# Side-chain swaps in a nanobody against a GIY-YIG nuclease family protein

The target is a GIY-YIG nuclease family protein from Gammaproteobacteria.

Target sequence: MNWHVYIIRASDDSLYTGITTDVERRFQEHQQASSGIKGGRGAKFFYGRQPVDIVYQETGHDRRSASRREAAIKKMSRQQKQRLVLGQNVPGNDVR

Starting nanobody (VHH), numbered sequentially along the chain: QVQLQESGGGLVQAGGSLRLSCAASGSTSSIHAMGWYRQAPGKEREFVAAINRSDYTLYRDSVKGRFTISRDNAKNTVYLQMNSLKPEDTAVYYCAAIFLGFVGAETYWGQGTQVTVSS

Predicted starting complex, target first:
């Protein structure tokens, strides 16, 4: 099964990392959470934030590799995630 | 192949402003992000600012609040508005186009445009 790792920019400019088999469906679920719909499948992260856009995706994962990658991205600092989103070098590219 | 054409560089006094432009042509549909790097004589090229196709932006800390990156509706041209310029901003500014591949990012560079800030 094809799993995606994705990053969503929220309305407060925060970055949310997740995994799914269907990025479009998952984005809609998060939109429902941000609009206050009870019993929806969207993440609690969006209860006070609107999902604005998907700013990063990785395709070609299986469930295990997507879970490992999600965990690795969640450990990144905000600056590291921002650089990932822009296709920049790994952490420390200011030393250039 | 993508071609990048920078413009807008020049000589300006400290405290002044310049607006850099970079027009991309050729195989532009797969560009993930565009941005600006700069290189002063005897120094390594350093990141300045970037914007991706979702309008997500990132700035070098030393230019935040002074520089603004933007792109036009066609999304093949990016601009760098540089305000409150300092002599330390003197460098050749390079436009970059960034493509995401399966194994990493590829960066294509423009020819550069000189920015000189006199005290």
């Amino acid at each position: 099964m094809n799993w995606h790792v994705y990053i969503i920019r929220a309305s407060d400019d925060s970055l949310y990392t997740g995994i799914t088999t269907d990025v479009e469906r998952r984005f809609q679920e998060h939109q429902q959470a941000s609009s206050g719909i009870k019993g929806g499948r969207g993440a609690k992260f969006f209860y006070g934030r609107q999902p604005v856009d998907i700013v990063y995706q990785e395709t070609g994962h299986d469930r295990r590799s997507a879970s490992r990658r999600e965990a690795a991205i969640k450990k990144m600092s905000r600056q590291q995630k921002q650089r990932l989103v822009l296709g920049q070098n790994v952490p420390g590219n200011d030393v250039r | 192949q993508v071609q990048l054409q920078e413009s807008g560089g020049g000589l300006v006094q400290a405290g002044g402003s310049l607006r850099l432009s970079c027009a991309a042509s050729g195989s532009t549909s797969s560009i993930h992000a565009m941005g600006w790097y700069r290189q002063a004589p005897g120094k390594e090229r350093e990141f300045v600012a970037a914007i991706n196709r979702s309008d997500y932006t990132l700035y070098r800390d030393s230019v935040k609040g002074r520089f603004t990156i933007s792109r036009d509706n066609a999304k093949n041209t990016v601009y760098l508005q540089m305000n409150s310029l300092k002599p330390e901003d003197t460098a050749v500014y390079y436009c970059a186009a960034i493509f995401l591949g399966f194994v990493g990012a590829e960066t294509y560079w423009g020819q550069g445009t000189q920015v000189t800030v006199s005290s």

All structures and binding effects here are computed rather than measured, and may be mistaken.

## Sites across the three CDRs

The first mutant combines Y56R in the binder's CDR2 with A105S in CDR3, and predicted affinity falls. One swap trades an aromatic ring for a flexible, positively charged side chain, and the other adds a hydroxyl. Neither this mutant nor the start is placed reliably on the target, so contacts cannot explain the result. The start remains the template, the best design so far, on which each new mutant is built.

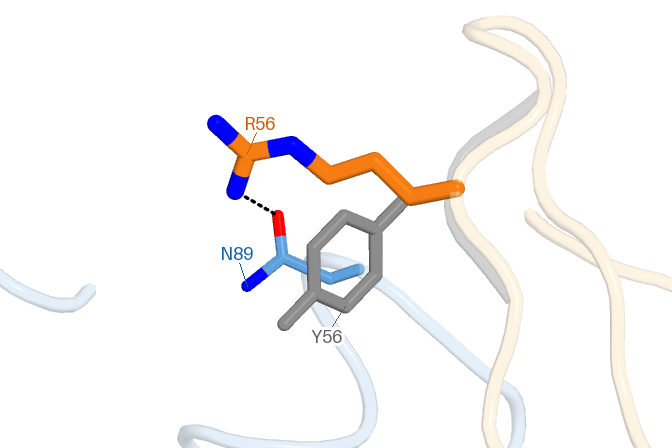
Binder swap Y56R near target N89 in superposed models, with the old side chain gray, the new one orange and the target blue. These views use one predicted model apiece and draw its polar contacts as dashes; some don't hold up in repeat predictions, and the text doesn't count them.

With H32Y in CDR1, the predicted effect is negative. Tyrosine keeps a ring at this position but is longer than histidine and carries its polar group farther out. The binding geometry is uncertain with either residue, and H32 stays.

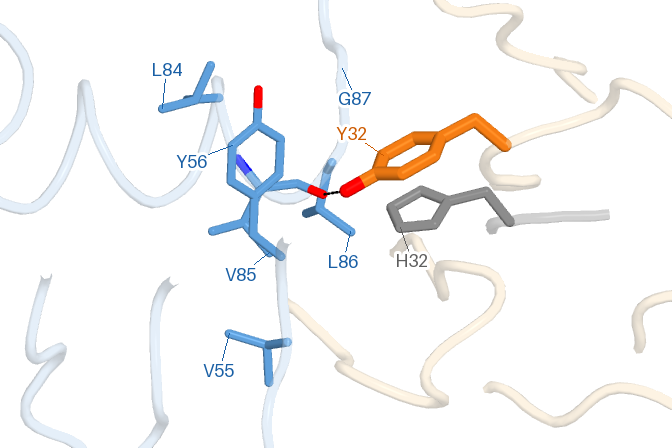
Binder swap H32Y with target V55, Y56, V85, L86 and G87.

The CDR3 mutant A105L is expected to be a weaker binder than the template. Leucine adds hydrophobic bulk without any side-chain hydrogen bonding, and no dependable model of the complex emerges.

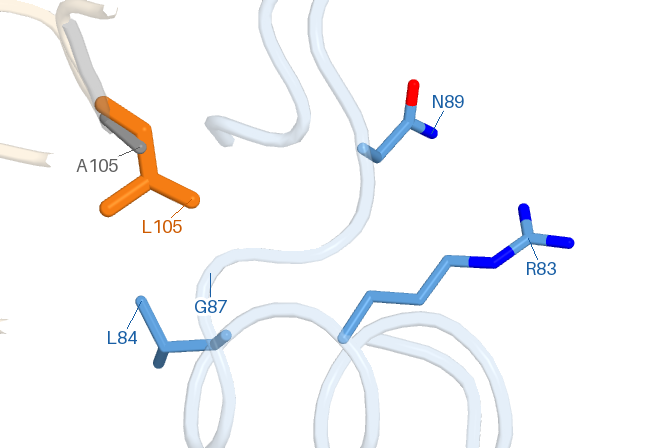
Binder swap A105L in superposed models, with target R83, L84, G87 and N89.

## Along CDR2

For L58Y, predicted affinity is lower. A branched aliphatic side chain gives way to a larger, flatter and partly polar one. The nanobody's position is too uncertain to show whether size or polarity is responsible, and the template keeps L58.

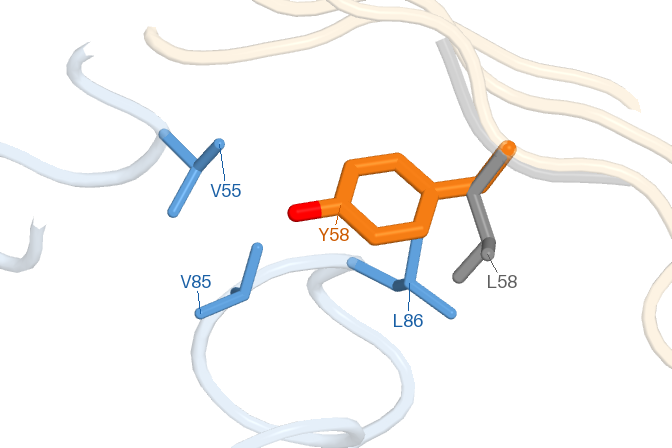
Binder swap L58Y in superposed models, with target V55, V85 and L86.

The N52Y mutant is less likely to bind, by the model. It replaces a compact amide, able to donate and accept hydrogen bonds close to the loop backbone, with a bulky ring. That may suit the site poorly, although there are no trustworthy contacts to compare.

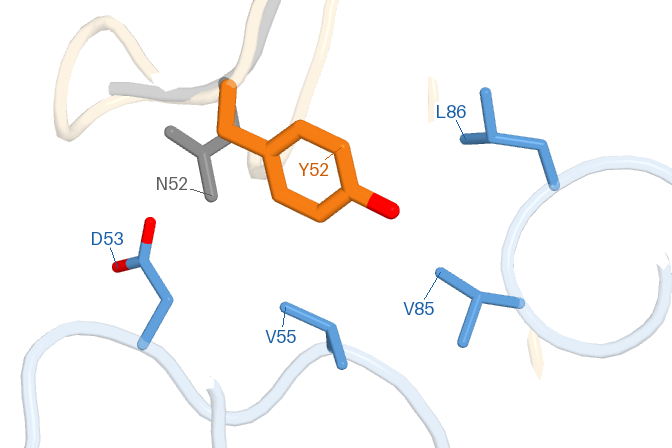
Binder swap N52Y in superposed models, with target D53, V55, V85 and L86.

When I51Y and Y56Q are made together, predicted affinity falls. The pair adds a ring at one CDR2 position and removes one at another. The complex remains poorly defined, and the cost cannot be assigned to either swap.

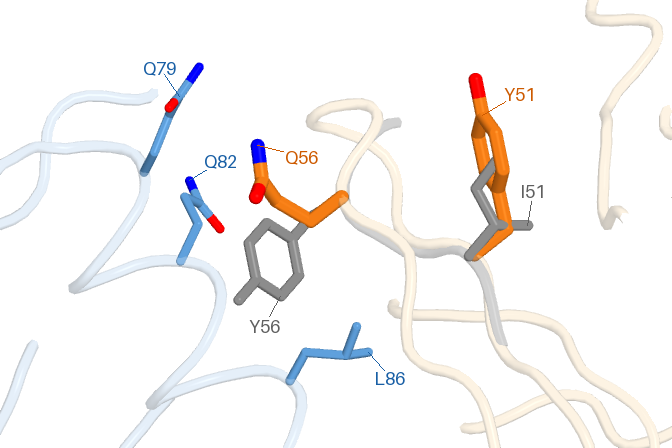
Binder swaps Y56Q and I51Y in superposed models, with target Q79, Q82 and L86.

## CDR3 positions 100 and 105

The predicted effect of L100H is negative. A polar imidazole replaces a hydrophobic side chain, which might remove useful nonpolar surface, but neither model is firm enough to show this. The starting design is still the template.

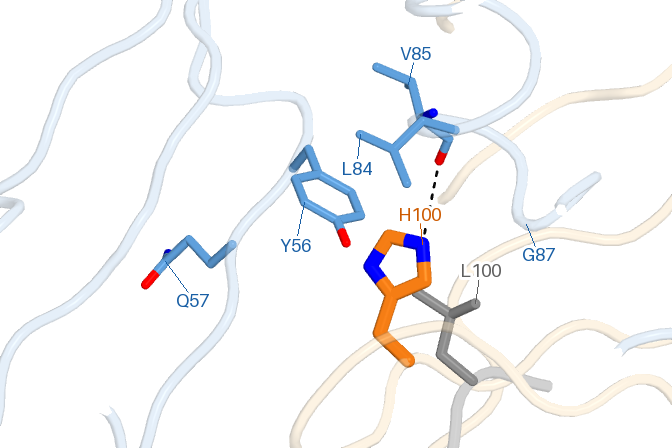
Binder swap L100H with target Y56, Q57, L84, V85 and G87.

With A105S alone, predicted affinity rises. The nanobody now has a well-defined position, in which its S105 hydrogen-bonds to the backbone of target G87, in the loop following a helix. Glycine leaves its backbone accessible, and a small polar side chain can plausibly use it in a way that alanine and leucine cannot. This mutant becomes the template. Since the same swap lowers predicted affinity when paired with Y56R, the arginine appears to be the liability in that pair.

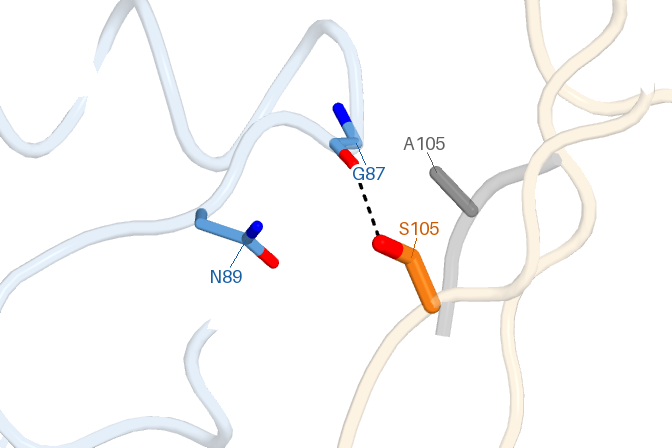
Binder swap A105S with target G87 and N89.

## CDR1 and CDR2

On the S105 template, H32T makes predicted affinity fall sharply. Binder H32 hydrogen-bonds to the backbone of target V85, whereas the threonine mutant can no longer be placed with confidence. Threonine also has a polar group, but its short, branched side chain probably cannot reach as far.

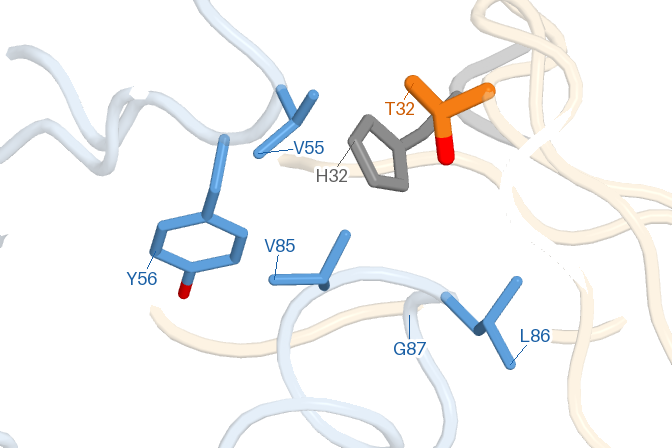
Binder swap H32T with target V55, Y56, V85, L86 and G87.

The mutant pairing H32T with N52M is expected to be a much weaker binder. In the template, alongside the bond from H32, binder N52 hydrogen-bonds to the backbones of target V55 and V85 and rests against L86. Methionine cannot reproduce those side-chain bonds, and the mutant has no reliable binding geometry. H32T alone already carries a large predicted cost, so the share due to N52M is unknown. Neither swap is kept.

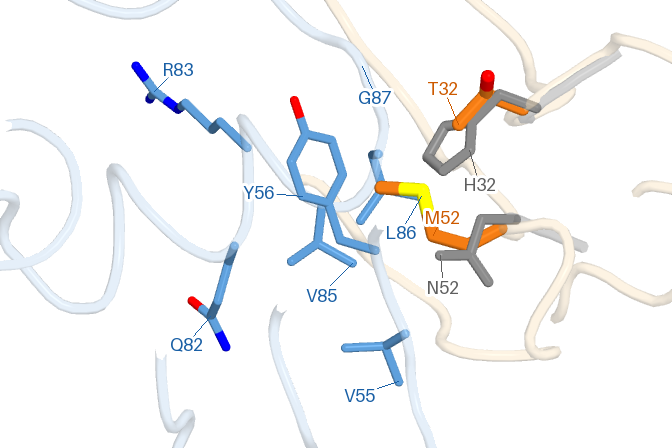
Binder swaps N52M and H32T in superposed models, with target V55, Y56, V85 and L86.

Predicted affinity is higher with T57I in CDR2. Neither threonine nor isoleucine touches the target consistently, and the neighboring binder Y56 loses its packing against target Q82 and L86, so the contacts do not explain the gain. An indirect effect on the shape of CDR2 is possible. The template now carries I57 and S105.

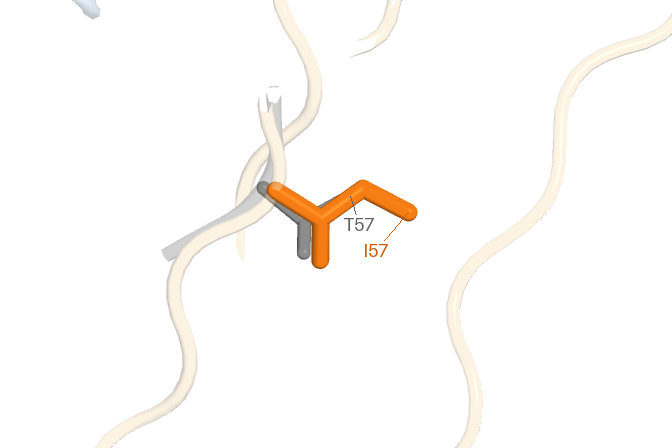
Binder swap T57I, with no target residue close enough to be drawn.

Made on this template, H32Y leaves predicted affinity about the same. Histidine lies against target Y56 and L86, tyrosine against V85, L86 and G87, and both hydrogen-bond to the V85 backbone. Elsewhere, binder A33 loses contact with target L86, and binder S54 loses its bond to the backbone of target I54. A polar ring seems to supply the reach that threonine lacks, although tyrosine's negative predicted effect in the starting design suggests that tolerance depends on context. H32 is retained.

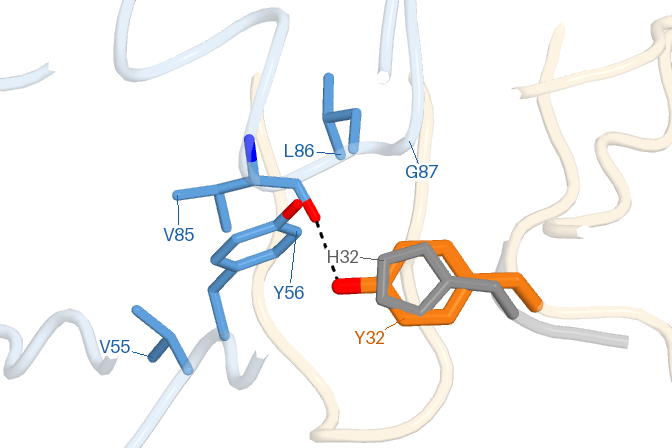
Binder swap H32Y with target V55, Y56, V85, L86 and G87.

The CDR2 swap S54V makes the nanobody less likely to bind, by the model. Both side chains touch target V55, but the hydrogen bond from serine to the I54 backbone disappears, as does the one from binder N52 to the target V85 backbone. The I54 bond is also absent in the preceding mutant at no clear cost, so a disturbance of N52 by the branched valine may matter more. The template keeps S54.

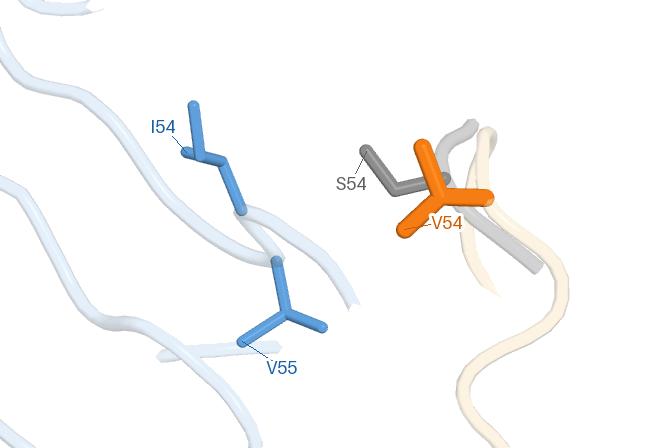
Binder swap S54V with target I54 and V55.

## CDR3 and position 53 of CDR2

Together, R53N and S105N have a positive predicted effect. Binder position 53 makes no persistent target contact with either residue. In the current template, S105 hydrogen-bonds to target N89 as well as the G87 backbone, and N105 keeps only the G87 bond. These contacts offer no clear reason for the gain, and neither swap can be credited alone. Both pass into the template.

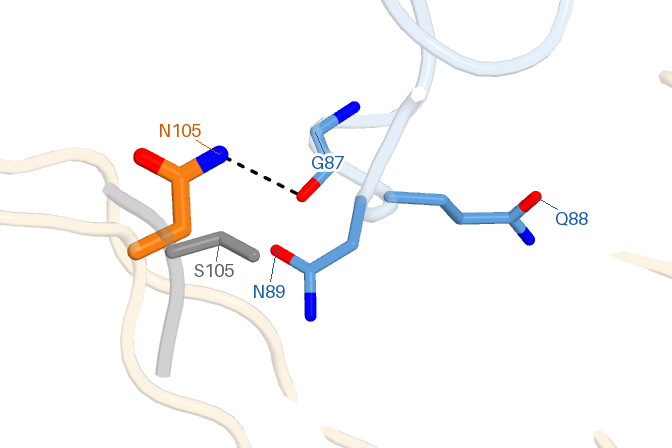
Binder swap S105N with target G87, Q88 and N89.

The CDR3 mutant carrying I98W, F102H and G104V is expected to be a stronger binder. Where I98 touches target G87, the broad indole of W98 covers both G87 and Q88. H102 and V104 only graze target R96 and N89, respectively, at positions that previously lack a stable contact.

The rest of the interface adjusts too. Binder framework residue Y37 shifts its hydrogen bond from target Q88 to R83, binder F47 comes against target L86, and N105 gains packing against G87. Fuller coverage of the helix end and its loop may explain the result, but no mutant separates the three swaps. All are carried forward.

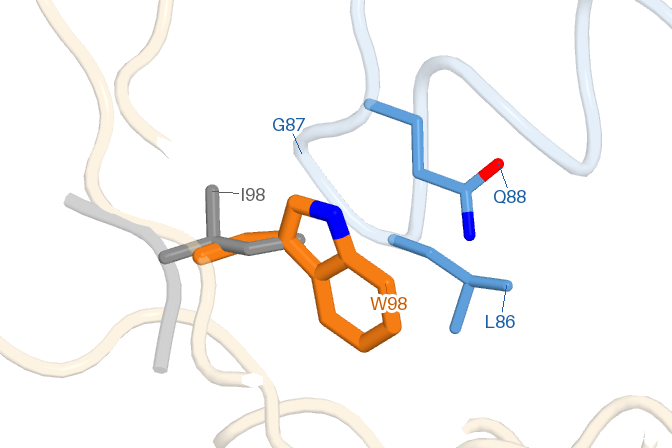
Binder swap I98W with target L86, G87 and Q88.

With N105D, predicted affinity is far lower. Binder N105 sits against target G87, hydrogen-bonds to its backbone, and uses its own backbone to bond to N89. With aspartate, the model no longer settles on a reliable complex. The two residues are nearly the same shape, but aspartate is charged and its side chain cannot donate a hydrogen bond. A need for a donor would fit the whole series at this position, since serine and asparagine have one while alanine, leucine and aspartate do not. N105 stays.

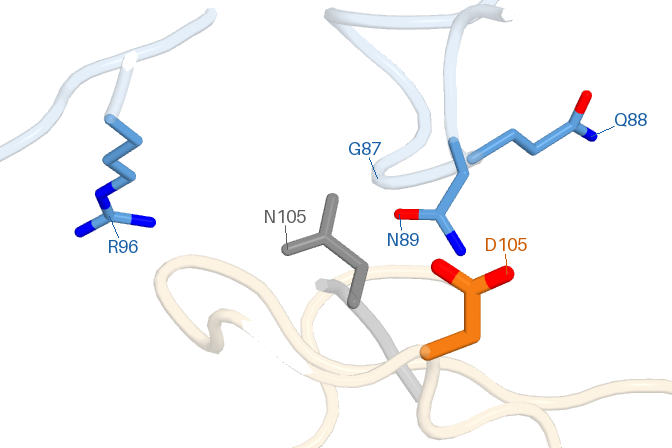
Binder swap N105D in superposed models, with target G87, Q88, N89 and R96.

## The whole interface

The best design overall differs from the start by R53N, T57I, I98W, F102H, G104V and A105N. Its predicted affinity is far higher, and its interface is modelled with confidence.

Final sequence: QVQLQESGGGLVQAGGSLRLSCAASGSTSSIHAMGWYRQAPGKEREFVAAINNSDYILYRDSVKGRFTISRDNAKNTVYLQMNSLKPEDTAVYYCAAWFLGHVVNETYWGQGTQVTVSS

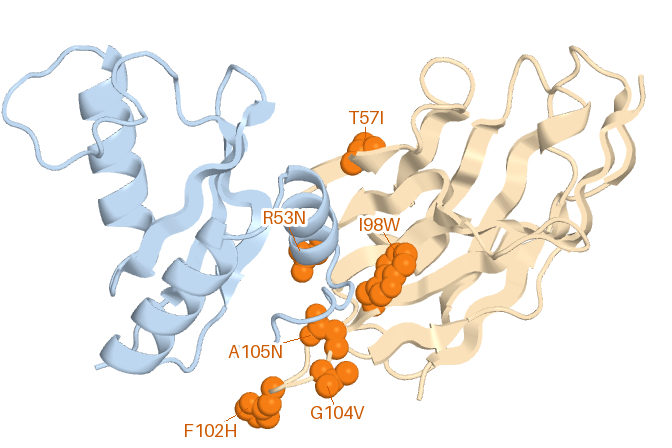
The final complex, with the target pale blue, the binder pale orange and the side chains that differ from the start as orange spheres.

## What this target wants from a binder

The predictions favor a binder that surrounds target V85 and L86 at the end of a helix, the following loop from G87 to N89, and the nearby strand at V55 and Y56. Much of the polar recognition involves the target's backbone. Binder position 105 suits a compact, neutral hydrogen-bond donor facing G87, either asparagine or serine. Position 32 suits a polar ring that reaches V85, preferably histidine, and the small amide of N52 bridges V55 and V85.

Nonpolar and aromatic side chains complete the modelled site. Binder A33, F47, A50 and L58 gather around target L86, W98 covers G87 and Q88, and L100 meets target Y56. The binder's own Y56 lies against target R9, V55 and V85 and hydrogen-bonds to Q82, while framework Y37 bonds to R83. Isoleucine is favored at binder position 57, despite making no lasting contact.

The predictions argue most strongly against aspartate at binder position 105 and threonine at 32. They also disfavor leucine at 105, tyrosine at 52 or 58, valine at 54, arginine at 56 and histidine at 100. Overall, they favor polar groups of suitable reach where the target exposes its backbone, with hydrophobic packing around those bonds.